Interviewer: The target is a GNAT family acetyltransferase from Halomonas, possibly one domain of it: MTPNLRLAASHDLHSLCHLEQIALNGDRFSRRQFHHLLHRAHALTLVAEGDARHLLGYGTLLLRRNSTQARLYSFCVHPGARGHGVGRGMLQWLTAAAMERGCDRLVLEVRVDNPVALGLYHSEGFRPDAWLTDYYEDGCAAWRMIKELAMTRAG

The starting design is a 68-residue minibinder: FDQSLPREERKKLAEKMLKETKEILEKNKKDKELTEIVYKKVLELFPKDEFFEIAFDLNMFMFKIRAQ

Backbone model:
Amino acid sequence: MTPNLRLAASHDLHSLCHLEQIALNGDRFSRRQFHHLLHRAHALTLVAEGDARHLLGYGTLLLRRNSTQARLYSFCVHPGARGHGVGRGMLQWLTAAAMERGCDRLVLEVRVDNPVALGLYHSEGFRPDAWLTDYYEDGCAAWRMIKELAMTRAG
Amino acid sequence: FDQSLPREERKKLAEKMLKETKEILEKNKKDKELTEIVYKKVLELFPKDEFFEIAFDLNMFMFKIRAQ
């Protein structure tokens, strides 16, 4: 399964909301939140598009003007596409996008009770940087994880 | 851990605590209440602010114990 990886556009809004609902991930975005992210100047949303243009996943980077740090704000893989390298491919794409924009690190927070996500991030070079007690509304802690990126020469 | 010790010695103590905790959890894995209590107590004692990789390893190991 080799998805087409591309930047999201406004026409993906319905499909993104649908994917969020199916995936049952803990970061449920409203339609309004997705609309905001798609039009935010310093946010990148990647979609993984499968056969018949169905979305297999999405991920959002947030970039800050006064920092060389990019943040993986959201990351979601369709349950039917899990185990086929879609998540890993998306993460590698987003990492490359961050490097291309001059970032020297990629940061995320992830629930300490999500072994699949923890394993994926760790295998892709993310390392734990902080334990954030009571980070989520249900009282779950988060690992803050950081991946150091090779500097991209300004061009 | 004893903060008067060099960091490398404190790291070795943390690694030893991790190894011993994994053995206790594995030996008692059928008792889910006990393993959760042990895990929680050890995690509270673990210096998460200093040895994150060791604490992370324990966190991931506990998923194996829960899956049984």
């Amino acid at each position: 399964m080799t998805p087409n990886l591309r930047l999201a556009a406004s026409h993906d809004l319905h499909s993104l909301c649908h994917l969020e609902q199916i995936a049952l991930n803990g970061d449920r975005f409203s339609r309004r939140q997705f609309h905001h992210l798609l039009h935010r100047a310093h946010a990148l949303t990647l979609v993984a598009e499968g056969d018949a243009r169905h979305l297999l996943g999405y991920g959002t980077l947030l970039l800050r003007r006064n920092s060389t740090q990019a943040r993986l704000y959201s990351f979601c893989v369709h349950p039917g596409a899990r185990g086929h390298g879609v998540g890993r491919g998306m993460l590698q794409w987003l990492t490359a996008a961050a490097m291309e924009r001059g970032c020297d690190r990629l940061v995320l927070e992830v629930r300490v009770d999500n072994p699949v996500a923890l394993g994926l991030y760790h295998s892709e070079g993310f390392r734990p940087d902080a334990w954030l007690t009571d980070y989520y509304e249900d009282g779950c802690a988060a690992w803050r994880m950081i991946k150091e990126l090779a500097m991209t020469r300004a061009g | 851990f004893d903060q008067s010790l060099p960091r490398e010695e404190r790291k070795k103590l943390a690694e030893k605590m991790l190894k011993e905790t994994k053995e206790i959890l594995e030996k008692n894995k059928k008792d889910k209440e006990l393993t959760e209590i042990v895990y929680k107590k050890v995690l509270e004692l673990f210096p998460k602010d200093e040895f994150f990789e060791i604490a992370f390893d324990l966190n991931m190991f506990m998923f194996k114990i829960r899956a049984q």

Where do they meet?

Designer: On target helix residues Pro115, Leu118, Gly119 and His122, strand residues Arg127 to Trp131, Trp143 and Met145, and loop residues Val112 and Asp113. The binder uses its second and third helices. All structures and binding effects here are model predictions, with nothing measured.

Interviewer: What happens if the binder's glutamate 53 goes to leucine and asparagine 59 to valine?

Designer: In the third helix, Glu53 forms a salt bridge with the target's Arg127 and rests on Pro128, while Asn59 hydrogen-bonds to Trp143 and the Val112 backbone. Predicted binding is sharply reduced, and the model cannot place the mutant reliably. Neither greasy replacement can make those polar links, which may be why.

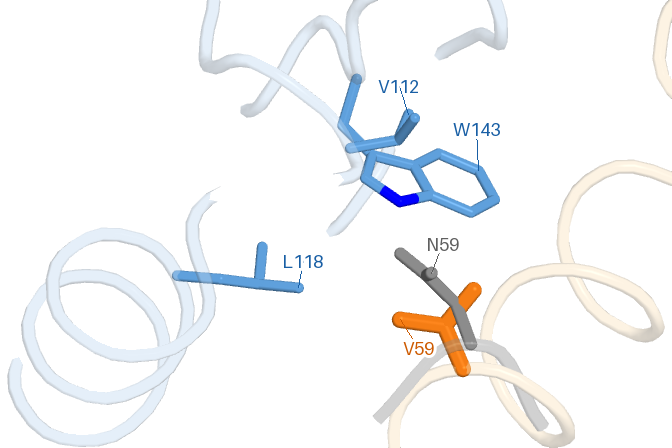
Asparagine 59 to valine near Val112, Leu118 and Trp143, with the old side chain gray, the new orange and target residues blue. Here and below, any dashes link polar atoms that lie close in one sampled model; only those that persist from model to model count as bonds in the text.

Interviewer: And aspartate 49 to glutamate with phenylalanine 63 to glutamine?

Designer: Asp49, in the second helix, has no lasting target contact. Phe63, in the third, lies against the target's Asp113 and Pro115. Predicted binding is essentially unchanged. Glu49 stays unengaged, while Gln63 keeps both neighbours and adds a hydrogen bond to the Val112 backbone, so a ring seems dispensable there. We keep the starting design.

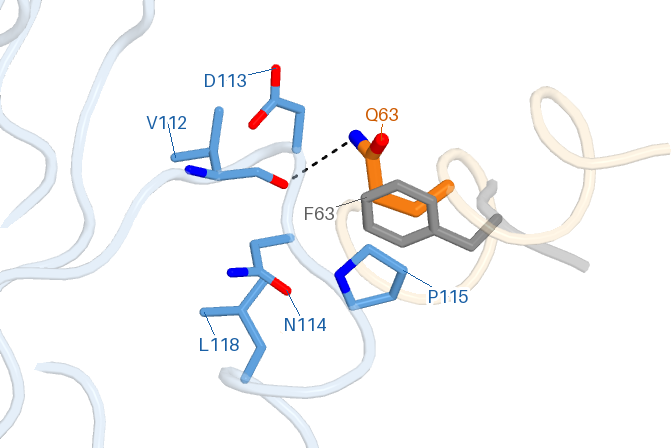
Phenylalanine 63 to glutamine beside target residues Val112 to Pro115 and Leu118.

Interviewer: What about phenylalanine 52 to leucine and phenylalanine 56 to valine?

Designer: Both are in the third helix. Phe52 covers the target's Pro128, Asp129, Ala130 and Trp143, and Phe56 nestles among Leu118, His122, Pro128, Trp143 and Met145. The mutant is far less likely to bind, by the model, and has no trustworthy placement. Shrinking both probably leaves too much nonpolar surface uncovered.

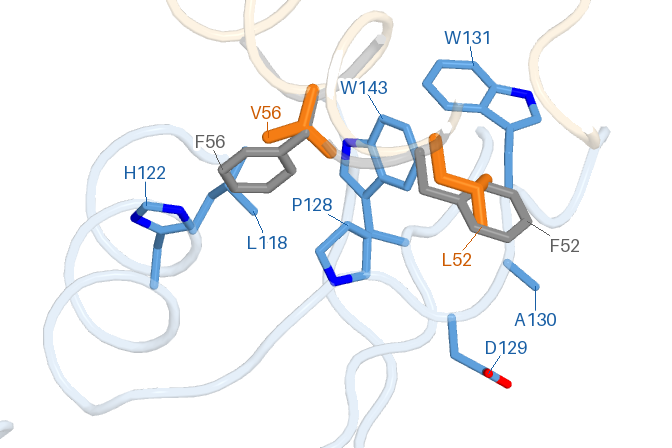
Phenylalanine 52 to leucine and phenylalanine 56 to valine, with target residues including Leu118, Pro128 and Trp143.

Interviewer: Suppose lysine 48 goes to asparagine and phenylalanine 56 to isoleucine.

Designer: Lys48, in the second helix, leans on the target's Trp131, and Phe56 fills the patch between Leu118 and Trp143. The pair is predicted to weaken binding greatly, leaving the arrangement uncertain. Isoleucine is hydrophobic but may lack the ring's reach, though the Lys48 swap could contribute too.

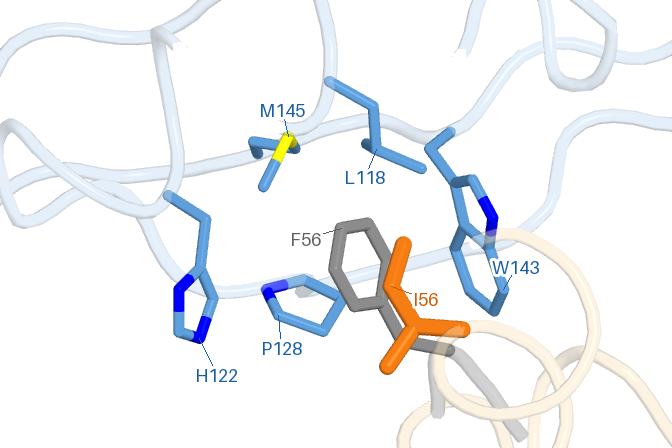
Phenylalanine 56 to isoleucine among the target's Leu118, His122, Pro128, Trp143 and Met145.

Interviewer: How about phenylalanine 52 to leucine with asparagine 59 to alanine?

Designer: Both original residues touch the target's Trp143, Phe52 by packing and Asn59 by one of its hydrogen bonds. Predicted binding is heavily reduced. Leu52 still covers Pro128 to Ala130 but misses Trp143. Ala59 loses the hydrogen bonds and only grazes that tryptophan, and the binder's Ala55 slips off it too. That loosening around Trp143 plausibly explains the drop.

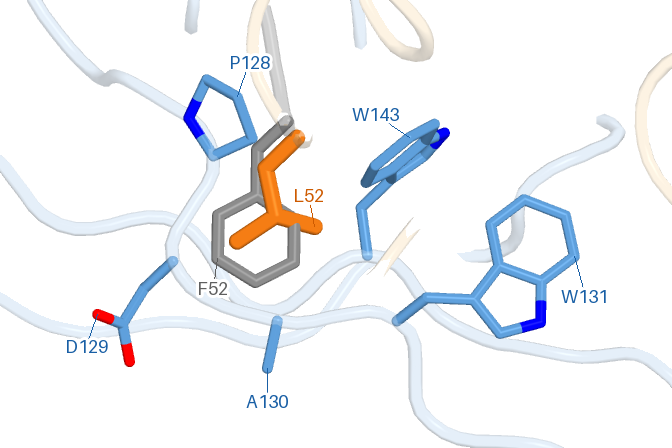
Phenylalanine 52 to leucine beside the target's Pro128 to Trp131 and Trp143.

Interviewer: And leucine 45 to alanine with phenylalanine 63 to asparagine?

Designer: Leu45, in the second helix, makes no regular target contact, and Phe63 sits on Asp113 and Pro115. Predicted binding is improved, making this the best design so far. Ala45 stays off the target, while Asn63 touches Pro115 and hydrogen-bonds to the Val112 backbone. An amide suits an exposed loop backbone, but glutamine made that bond without a gain. The shorter side chain or Ala45 could be the difference.

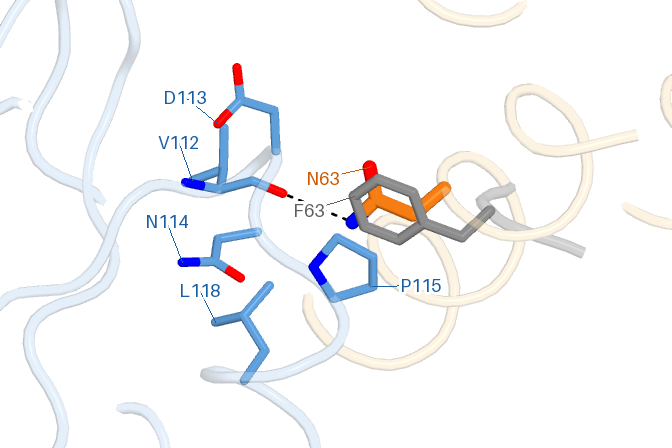
Phenylalanine 63 to asparagine beside the target's Val112 to Pro115 and Leu118.

Interviewer: From that design, what do lysine 48 to phenylalanine and asparagine 63 to arginine do?

Designer: Lys48 rests on the target's Trp131, and Asn63 holds the Val112 backbone beside Pro115. The model makes binding much less likely and finds no convincing complex. Long, charged arginine may fit poorly against that loop, but the new ring at 48 could also be responsible.

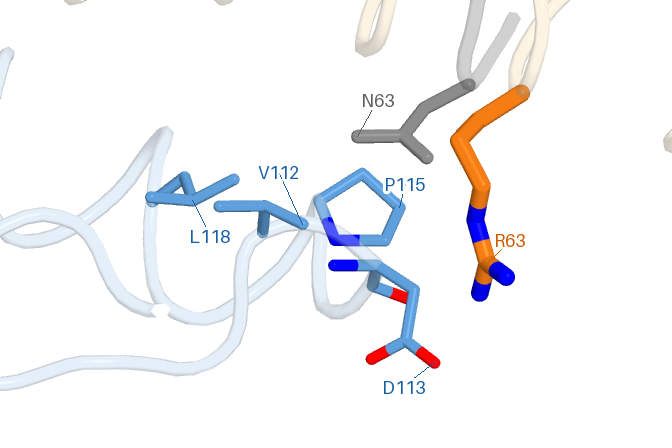
Asparagine 63 to arginine, laid onto the earlier design's pose near the target's Val112, Asp113, Pro115 and Leu118.

Interviewer: What about glutamate 53 to aspartate and phenylalanine 56 to glutamine?

Designer: In the best design so far, Glu53 hydrogen-bonds to the target's His122 as well as contacting Arg127 and Pro128. Phe56 occupies its hydrophobic patch. Predicted binding falls steeply. The binder sits differently, with neither new residue in steady contact. Aspartate keeps the charge but may be too short, and polar glutamine probably suits that patch badly.

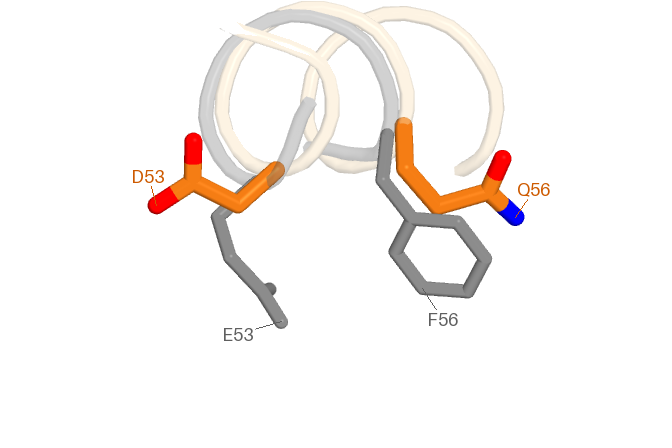
Phenylalanine 56 to glutamine and glutamate 53 to aspartate, with the old binder laid onto the new pose and no target residue close enough to draw.

Interviewer: And glutamate 53 to lysine with asparagine 63 to arginine?

Designer: Glu53 links to the target's His122 and Arg127, and Asn63 to the Val112 backbone. These swaps are predicted to weaken binding severely, with no dependable placement. Lysine would put a positive charge beside Arg127, a likely clash, although Arg63 may share the blame.

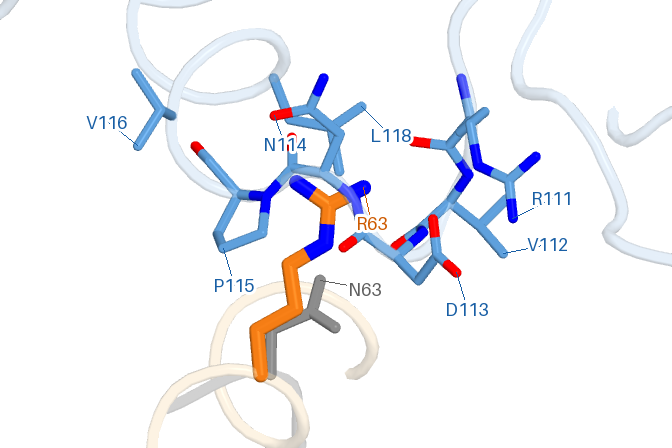
Asparagine 63 to arginine, laid onto the earlier design's pose beside the target's Arg111 to Val116 and Leu118.

Interviewer: Take alanine 55 to isoleucine and phenylalanine 56 to glycine.

Designer: Ala55 lies against the target's Trp143, which Phe56 also touches. The mutant is much less likely to bind, by the model, and its position is unresolved. Glycine removes the side chain and tends to destabilize helices, while isoleucine may crowd the tryptophan.

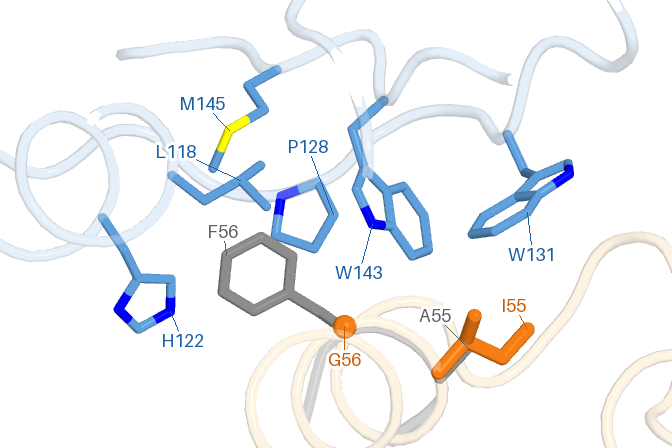
Phenylalanine 56 to glycine and alanine 55 to isoleucine, laid onto the earlier design's pose near target residues including Leu118, Trp131 and Trp143.

Interviewer: What of proline 47 to asparagine with phenylalanine 52 to leucine?

Designer: Pro47, in the second helix, has no persistent target contact, and Phe52 spans Pro128 to Ala130 and Trp143. Together they are predicted to strengthen binding, so this becomes the best design so far. Asn47 now meets Trp131, which Lys48 leaves, and Leu52 touches just Pro128 and Asp129. Removing proline may let the backbone adjust, but neither swap is isolated. Since leucine works here, the earlier Leu52 mutants probably suffer mainly from their swaps at 56 and 59.

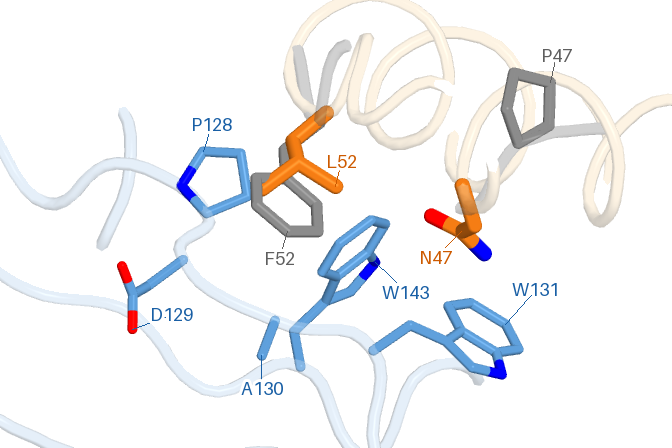
Phenylalanine 52 to leucine and proline 47 to asparagine, by the target's Pro128 to Trp131 and Trp143.

Interviewer: Building on that, what about leucine 52 to tyrosine and phenylalanine 56 to tyrosine?

Designer: Both original residues touch the target's Pro128, Leu52 beside Asp129 and Phe56 within the hydrophobic patch. Predicted binding is greatly reduced. The binder shifts to another pose, where neither tyrosine keeps hold of the target. A ring alone may not suffice at 56, where a hydroxyl could be costly to bury, though Tyr52 might also interfere.

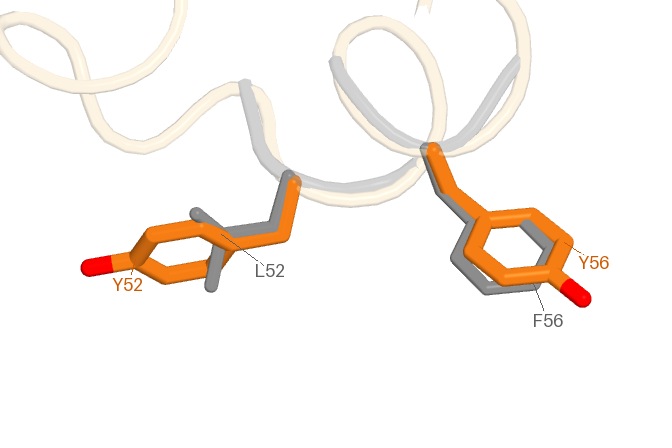
Phenylalanine 56 to tyrosine and leucine 52 to tyrosine, with the old binder laid onto the new pose and no target residue near enough to show.

Interviewer: And glutamate 53 to phenylalanine with asparagine 59 to aspartate?

Designer: Glu53 bonds to the target's His122 and Arg127. Asn59 bonds to Val112 and Trp143, and now also touches Trp131. Binding becomes far less likely, by the model, and no clear complex emerges. Phenylalanine cannot form the salt bridge, and aspartate, despite its similar shape, cannot donate a hydrogen bond to a backbone carbonyl. Either loss could matter.

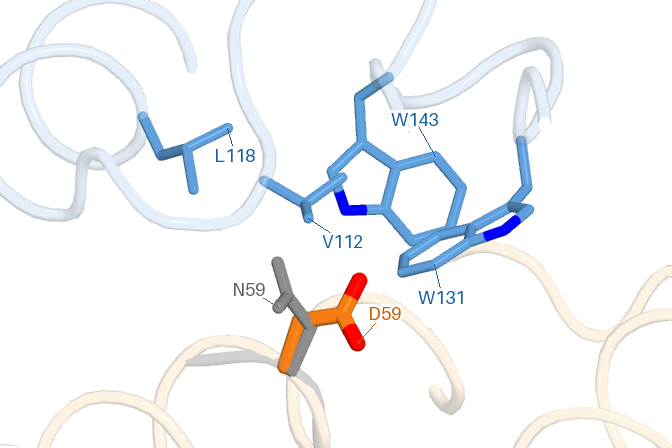
Asparagine 59 to aspartate, laid onto the earlier design's pose near the target's Val112, Leu118, Trp131 and Trp143.

Interviewer: How about phenylalanine 56 to serine and asparagine 59 to phenylalanine?

Designer: Phe56 provides broad packing and Asn59 hydrogen bonds, both involving the target's Trp143. Predicted binding drops sharply, with no credible placement. Moving the ring a helical turn along probably empties the hydrophobic patch while crowding a spot suited to a small amide.

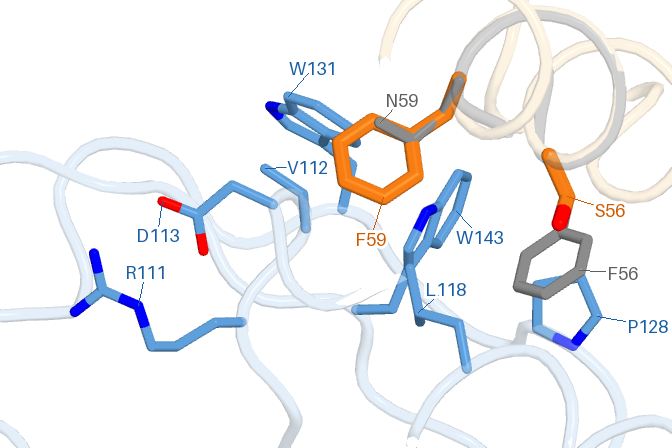
Phenylalanine 56 to serine and asparagine 59 to phenylalanine, laid onto the earlier design's pose near target residues including Val112, Leu118 and Trp143.

Interviewer: What do asparagine 47 to serine and glutamate 53 to methionine do?

Designer: Asn47 rests on the target's Trp131, and Glu53 engages His122, Arg127 and Pro128. Predicted binding is reduced, though less drastically. Ser47 hardly reaches Trp131. Met53 lies against His122 and Pro128 but loses the hydrogen bond and salt bridge. Packing seems an incomplete substitute for those links, although the smaller serine may cost something too.

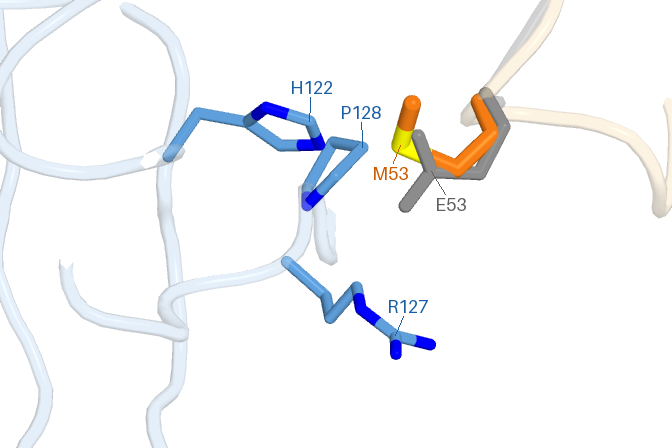
Glutamate 53 to methionine beside the target's His122, Arg127 and Pro128.

Interviewer: And glutamate 53 to methionine with phenylalanine 56 to valine?

Designer: Glu53 and Phe56 share the target's His122 and Pro128, with Glu53 also reaching Arg127 and Phe56 reaching Leu118, Trp143 and Met145. The model predicts much weaker binding and cannot settle on a pose. Met53 kept the binder docked in the previous mutant, so losing the ring probably accounts for the extra damage.

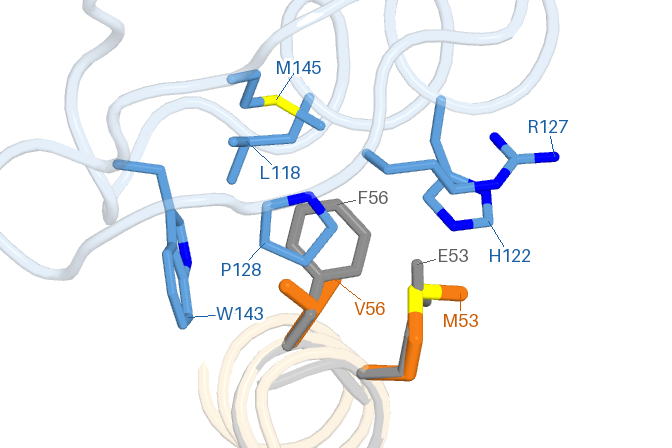
Phenylalanine 56 to valine and glutamate 53 to methionine, laid onto the earlier design's pose near target residues including Leu118, Arg127 and Trp143.

Interviewer: Which design is best overall?

Designer: The one carrying leucine 45 to alanine, proline 47 to asparagine, phenylalanine 52 to leucine and phenylalanine 63 to asparagine. Its predicted binding is greatly improved over the start, and the model is confident of its interface: FDQSLPREERKKLAEKMLKETKEILEKNKKDKELTEIVYKKVLEAFNKDEFLEIAFDLNMFMNKIRAQ

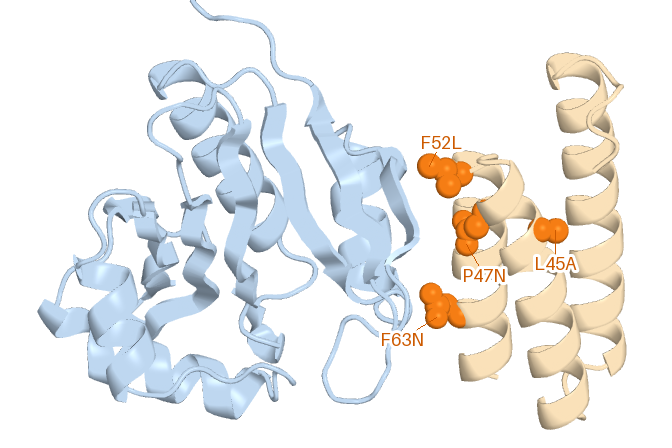
The final complex, target pale blue and binder pale orange, with side chains that differ from the start as orange spheres.

Interviewer: So what does this target want from a binder?

Designer: The predictions favor phenylalanine at binder position 56, filling the patch formed by the target's Leu118, His122, Pro128, Trp143 and Met145. Around it, they favor Glu53 for Arg127 and His122, Asn59 for Trp143 and the Val112 backbone, and another small amide, Asn63, for that same backbone. Supporting packing comes from the binder's Leu43 and Asn47 on Trp131, Leu52 on Pro128 and Asp129, Ala55 on Trp143, and Met60 on Pro115 and Leu118.

Every swap came paired, so individual effects remain inferences. Still, the predictions argue against smaller or more polar residues at 56, shortening or removing the negative side chain at 53, losing the amide at 59, and arginine at 63.